# Side-chain swaps in a nanobody against a YegP family protein

The target is a YegP family protein from Gemmatimonas sp.

Target sequence: MPGGFDFTIHDNGTFAFSLKSEEGASLLRSETYESKAAAENGIASVQKNSPLDERYELKESSDGRFFFNLKAGNHQVIGTSSLYKTAEDRAVAIELTKACGSAEVVKA

Starting nanobody, numbered sequentially along the chain: QVQLQESGGGLVQAGGSLRLSCAASGSVSNIKLLTWYRQAPGKQREWVATMIGYDRFYYASSVEGRFTLSRDNAKNTVYLQMNSLKPEDTAVYYCNLFDRGTKYWGQGTQVTVSS

All structures and binding effects here are computed rather than measured, so they may be mistaken.

## Trial 1

Is there any binding benefit from swapping the binder's Gly53 to Tyr?

Prediction: No benefit, no harm. Glycine at this CDR2 position makes no lasting target contact, and tyrosine only grazes the target's Glu88 and Val92, probably too lightly to matter. The starting design remains the current lead.

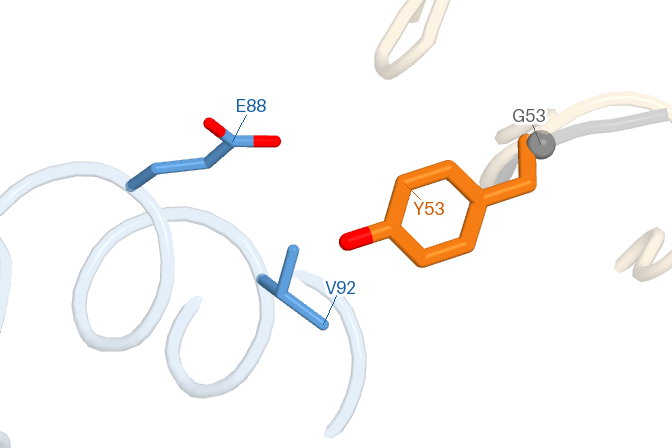
Gly53 to Tyr beside target Glu88 and Val92, with the old residue gray, the new one orange and target residues blue. Only one of the repeated predictions is pictured each time, with dashes for its possible hydrogen bonds; the description keeps to bonds found in a majority of the models.

## Trial 2

What happens to binding if we change the binder's Thr102 to Gln?

Prediction: It is roughly unchanged. Neither side chain at this CDR3 position engages the target consistently, so the swap is not kept.

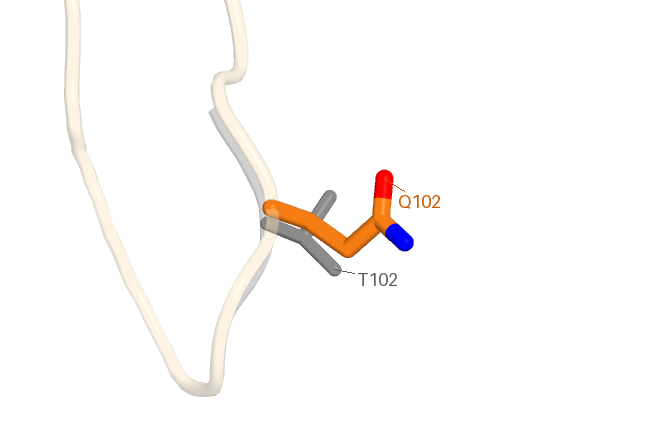
Thr102 to Gln, with no target residue near enough to show.

## Trial 3

For binding, is changing the nanobody's Phe98 to Met an upgrade or a downgrade?

Prediction: A downgrade. The CDR3 phenylalanine rests against Ala87, Glu88 and Ala91 on a target helix. Methionine keeps only Ala91, and binder Ile52 loses touch with target Val92. A flexible chain may cover this surface less well than a flat ring.

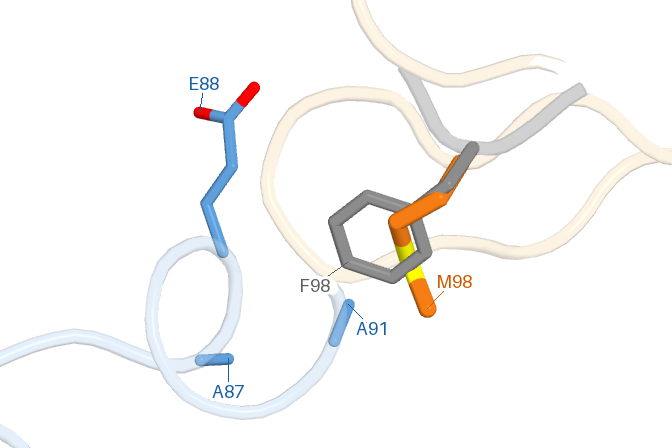
Phe98 to Met near target Ala87, Glu88 and Ala91.

## Trial 4

Is the binder likely to gain or lose affinity with Tyr58 to His?

Prediction: Likely neither; affinity probably holds. The CDR2 tyrosine lies against target Leu96 and Ala99, while histidine reaches only Ala99. The smaller ring seems adequate, but the current lead keeps tyrosine.

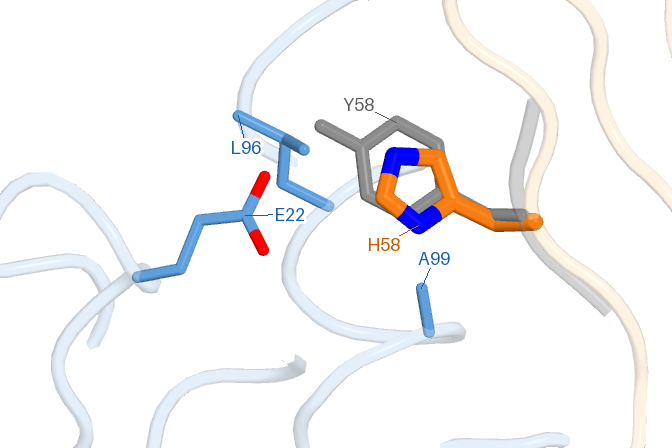
Tyr58 to His near target Glu22, Leu96 and Ala99.

## Trial 5

Does swapping the binder's Leu33 to Arg bring any binding benefit?

Prediction: None. It is a major liability. This CDR1 leucine nestles against target Ala91, Val92 and Glu95, and with arginine the binder has no reliable placement. A long, charged side chain probably suits this largely nonpolar patch poorly, despite the nearby glutamate.

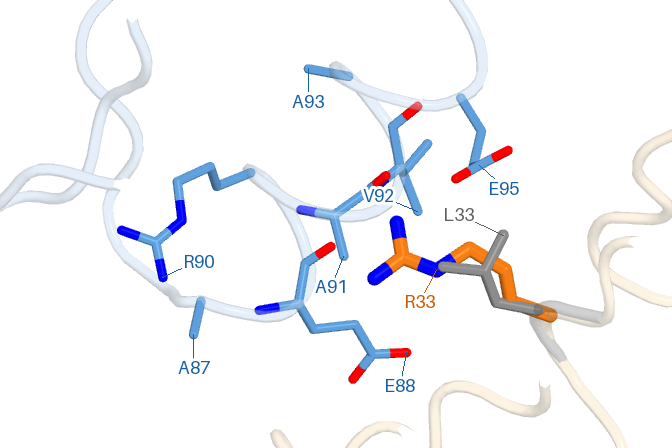
Leu33 to Arg, overlaid on the earlier pose, with target residues including Ala91, Val92 and Glu95.

## Trial 6

How does binding respond if we change the binder's Phe98 to Ile?

Prediction: It gets weaker. Phenylalanine covers target Ala87, Glu88 and Ala91, whereas the isoleucine variant's position on the target is uncertain. Both residues are hydrophobic, which suggests that shape matters here too.

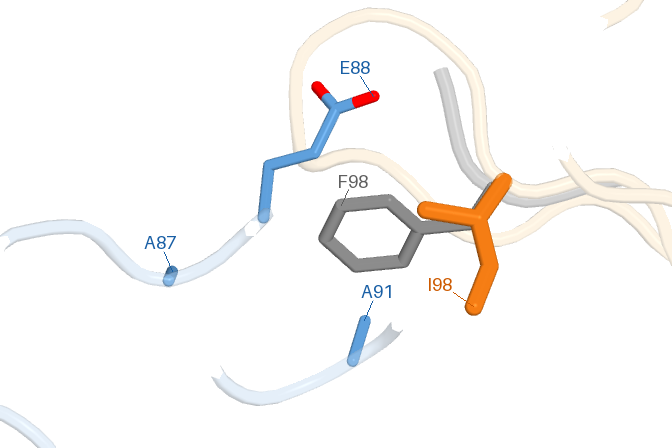
Phe98 to Ile beside target Ala87, Glu88 and Ala91.

## Trial 7

Is the binder's Thr35 to Tyr swap an upgrade or a downgrade for binding?

Prediction: A steep downgrade. The CDR1 threonine sits against target Glu95 and hydrogen-bonds to it. Tyrosine also carries a hydroxyl, but no convincing complex emerges, perhaps because its ring is too large for the space.

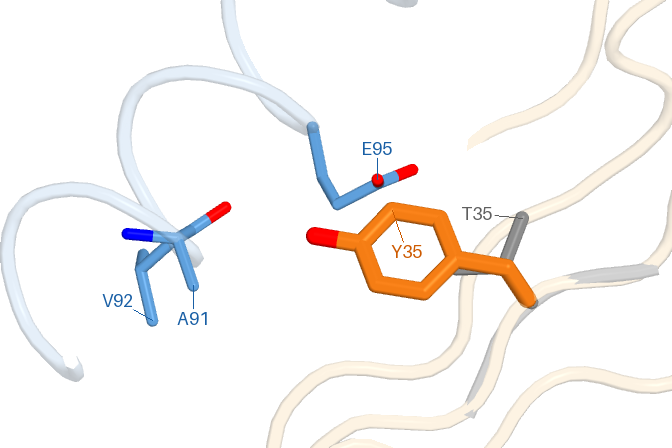
Thr35 to Tyr, superimposed on the earlier pose, with target Ala91, Val92 and Glu95.

## Trial 8

Should we expect the binder to gain or lose affinity with Lys103 to Arg?

Prediction: It is likely to gain a great deal. The CDR3 lysine forms a salt bridge with target Asp53. Arginine keeps that bridge, although it also comes near the like-charged Lys98 of the target.

Arginine's flat guanidinium group can offer a carboxylate more hydrogen bonds than lysine's amine usually does. That may help, though the contacts alone do not explain so large a change. This variant becomes the current lead, and Arg103 carries forward.

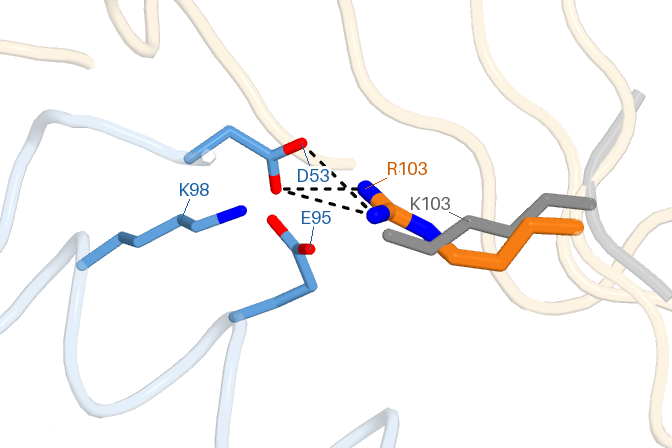
Lys103 to Arg with target Asp53, Glu95 and Lys98.

## Trial 9

Is there any binding benefit from changing the binder's Phe98 to Tyr?

Prediction: None. It is a serious liability. Tyrosine still meets target Glu88 and Ala91 but gives up Ala87. Its added hydroxyl may shift the ring or be awkward to bury, so being aromatic is apparently not enough.

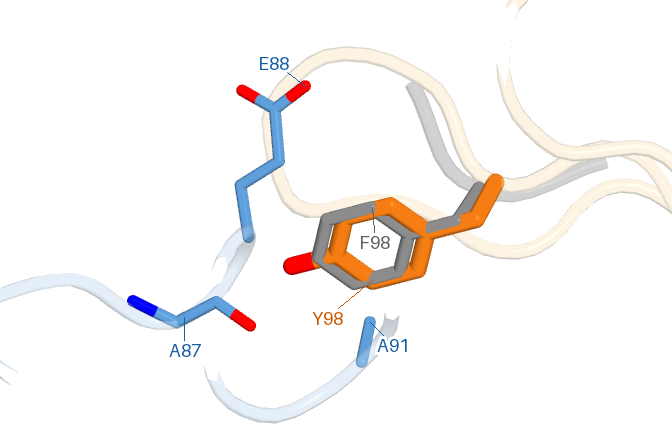
Phe98 to Tyr alongside target Ala87, Glu88 and Ala91.

## Trial 10

What happens to binding if we swap the binder's Tyr58 to Asp?

Prediction: It gets much weaker. Tyrosine leans on target Leu96 and Ala99, while the aspartate variant cannot be placed with confidence. Since histidine is tolerated, the likely trouble is trading a ring for a short, negatively charged group beside nonpolar residues.

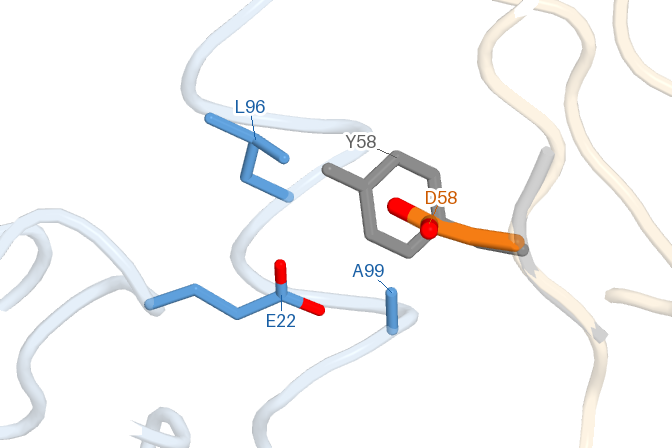
Tyr58 to Asp, overlaid on the earlier pose, with target Glu22, Leu96 and Ala99.

## Trial 11

For binding, is the nanobody's Phe98 to Leu variant an upgrade or a downgrade?

Prediction: A large downgrade. Leucine retains target Ala91 but loses Ala87 and Glu88. As with methionine and isoleucine, an aliphatic side chain seems unable to stand in for the ring's broad face.

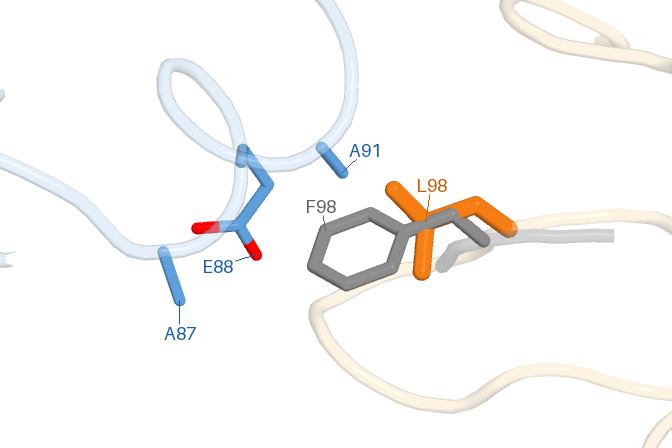
Phe98 to Leu with target Ala87, Glu88 and Ala91.

## Trial 12

Is affinity likely to rise or fall with the binder's Leu33 to Thr swap?

Prediction: It is likely to fall sharply. Leucine's fit against target Ala91, Val92 and Glu95 gives way to an uncertain binding arrangement. Threonine is shorter and more polar, and probably cannot fill the same space.

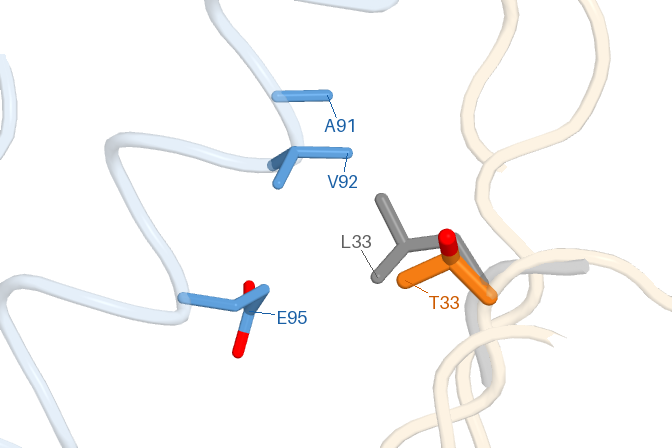
Leu33 to Thr, set onto the earlier pose, with target Ala91, Val92 and Glu95.

## Trial 13

Does binding benefit from changing the binder's Thr35 to Gln?

Prediction: No, it suffers badly. Glutamine could in principle replace threonine's hydrogen bond to target Glu95, yet the variant finds no dependable pose. Together with the tyrosine result, this suggests that the site needs a small side chain.

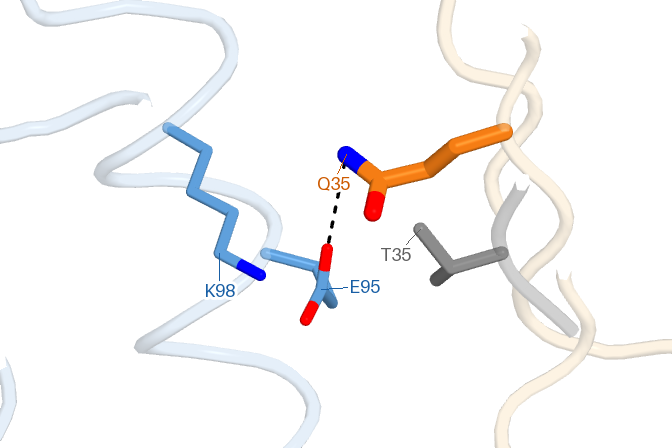
Thr35 to Gln near target Glu95 and Lys98.

## Trial 14

What happens to binding if we go with Phe98 to Trp in the binder?

Prediction: It improves. Tryptophan leaves target Ala87 and Glu88, keeps Ala91, and now presses against the target's Leu58, Ile94 and Glu95, with a hydrogen bond to Glu95. Its broader ring and NH donor plausibly supply a fit that the other residues tried here lack.

Elsewhere, binder Arg45 gains a backbone-to-backbone hydrogen bond with target Asp53, and binder Arg103 adds a salt bridge to target Glu95. In exchange, binder Thr50 loses its hydrogen bond to that glutamate, and binder Ile52 parts from target Val92. This variant, carrying Trp98 and Arg103, becomes the current lead.

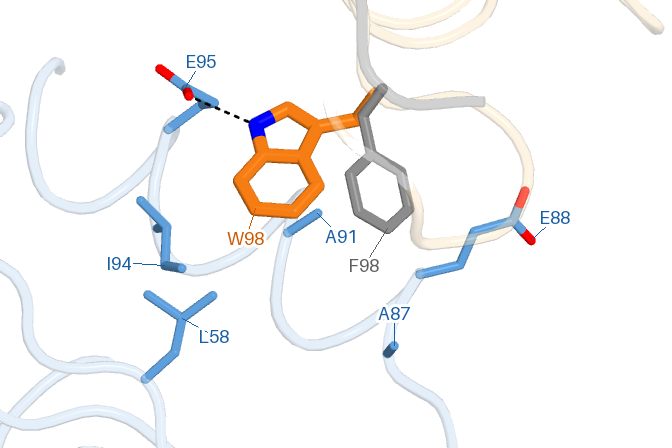
Phe98 to Trp among target Leu58, Ala87, Glu88, Ala91, Ile94 and Glu95.

## Trial 15

Is changing the binder's Arg103 to Ser an upgrade or a downgrade for binding?

Prediction: A severe downgrade. Arginine bridges to target Asp53 and Glu95, whereas short, neutral serine has no stable partner on the target.

Binder Arg45 trades its backbone hydrogen bond with target Asp53 for a salt bridge, and binder Thr50 regains its bond to target Glu95, but binder Gln44 lets go of target Glu54. The rearrangement apparently cannot make up for the missing arginine.

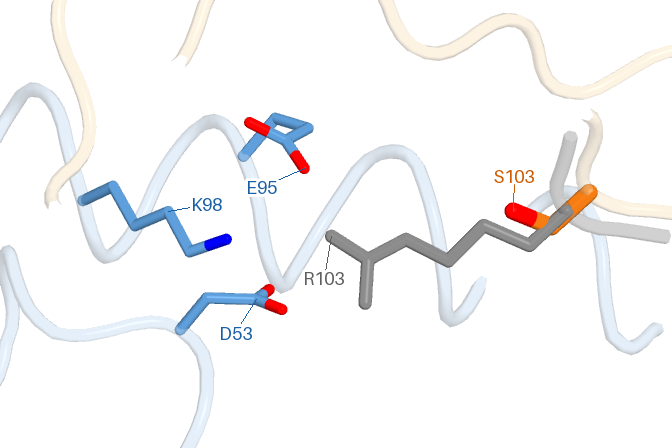
Arg103 to Ser with target Asp53, Glu95 and Lys98.

## Trial 16

Is there any binding benefit from the binder's Arg100 to His swap?

Prediction: Neither benefit nor harm. Either residue at this CDR3 position merely brushes target Glu88, so the positive charge seems to contribute little. The current lead stays as it is.

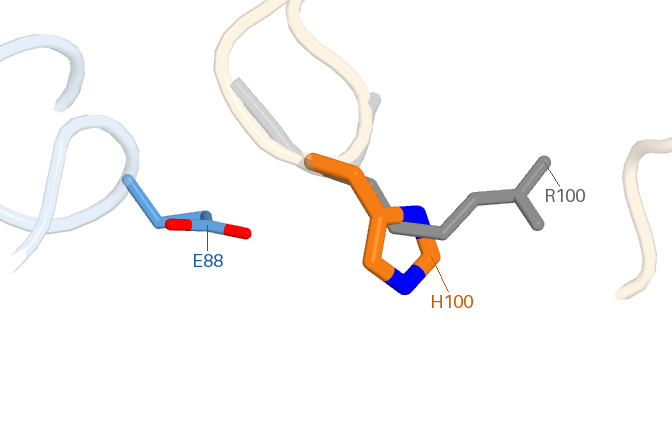
Arg100 to His beside target Glu88.

## Trial 17

How does binding change if we swap the binder's Gly101 to Thr?

Prediction: It weakens. The CDR3 glycine skims target Ala87 and Glu88, and threonine makes similarly faint contact with target Phe66, Ala87 and Arg90. The backbone hydrogen bond between binder Arg45 and target Asp53 disappears. Glycine may permit a loop shape that branched threonine disfavors.

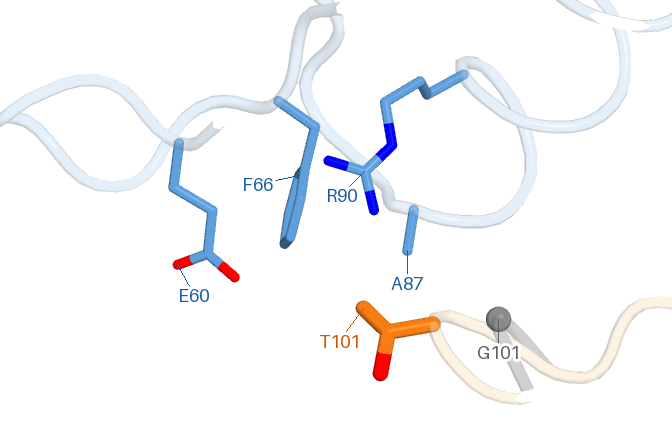
Gly101 to Thr, with the earlier binder overlaid on the new pose, near target Glu60, Phe66, Ala87 and Arg90.

## Trial 18

Is the binder likely to gain or lose affinity with Leu33 to Lys?

Prediction: It is likely to lose a lot. Leucine fits against target Ala91, Val92 and Glu95, but lysine leaves the complex poorly defined. Alongside the arginine and threonine results, this points to a need for nonpolar packing here.

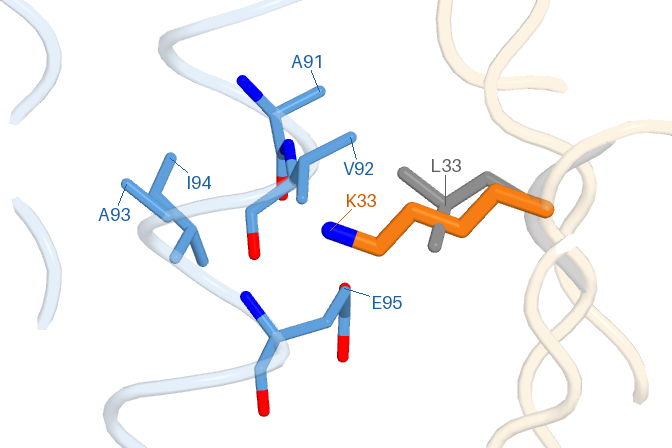
Leu33 to Lys, superimposed on the earlier pose, with target residues Ala91 through Glu95.

## The resulting design

The best design overall comes from trial 14 and combines Lys103 to Arg with Phe98 to Trp. It is predicted to bind far better than the starting nanobody, and its interface is modelled with confidence.

Final sequence: QVQLQESGGGLVQAGGSLRLSCAASGSVSNIKLLTWYRQAPGKQREWVATMIGYDRFYYASSVEGRFTLSRDNAKNTVYLQMNSLKPEDTAVYYCNLWDRGTRYWGQGTQVTVSS

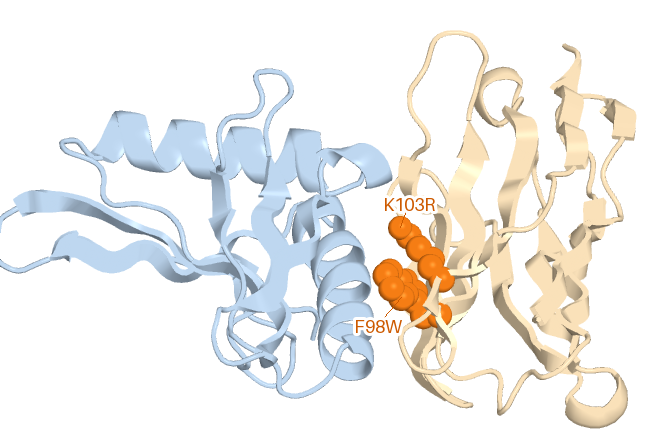
The whole final complex, with the target pale blue, the binder pale orange and the changed side chains, Trp98 and Arg103, as orange spheres.

## What this target wants from a binder

The predictions favor a binder that covers the target's helical surface from Ala91 to Ala99 and supplies partners for its acidic Asp53 and Glu95. In the binder's CDR3, that means tryptophan at 98, for broad packing and a hydrogen bond, and arginine at 103, to bridge both acids. They also favor nonpolar leucine at binder position 33, small, hydrogen-bonding threonine at 35, and a ring such as tyrosine or histidine at 58.

The binder's framework shares the modelled interface, although no trial tests it. Its Tyr37 hydrogen-bonds to target Asp53, Glu95 and Lys98, while its Gln44, Arg45, Trp47 and Trp105 line the target stretch from Pro51 to Arg55.

On the binder, the predictions argue against charged or small polar residues at 33, larger ones at 35, aspartate at 58, aliphatic residues or tyrosine at 98, threonine in place of Gly101, and serine at 103. The swaps tried at its peripheral positions 53, 100 and 102 make little predicted difference.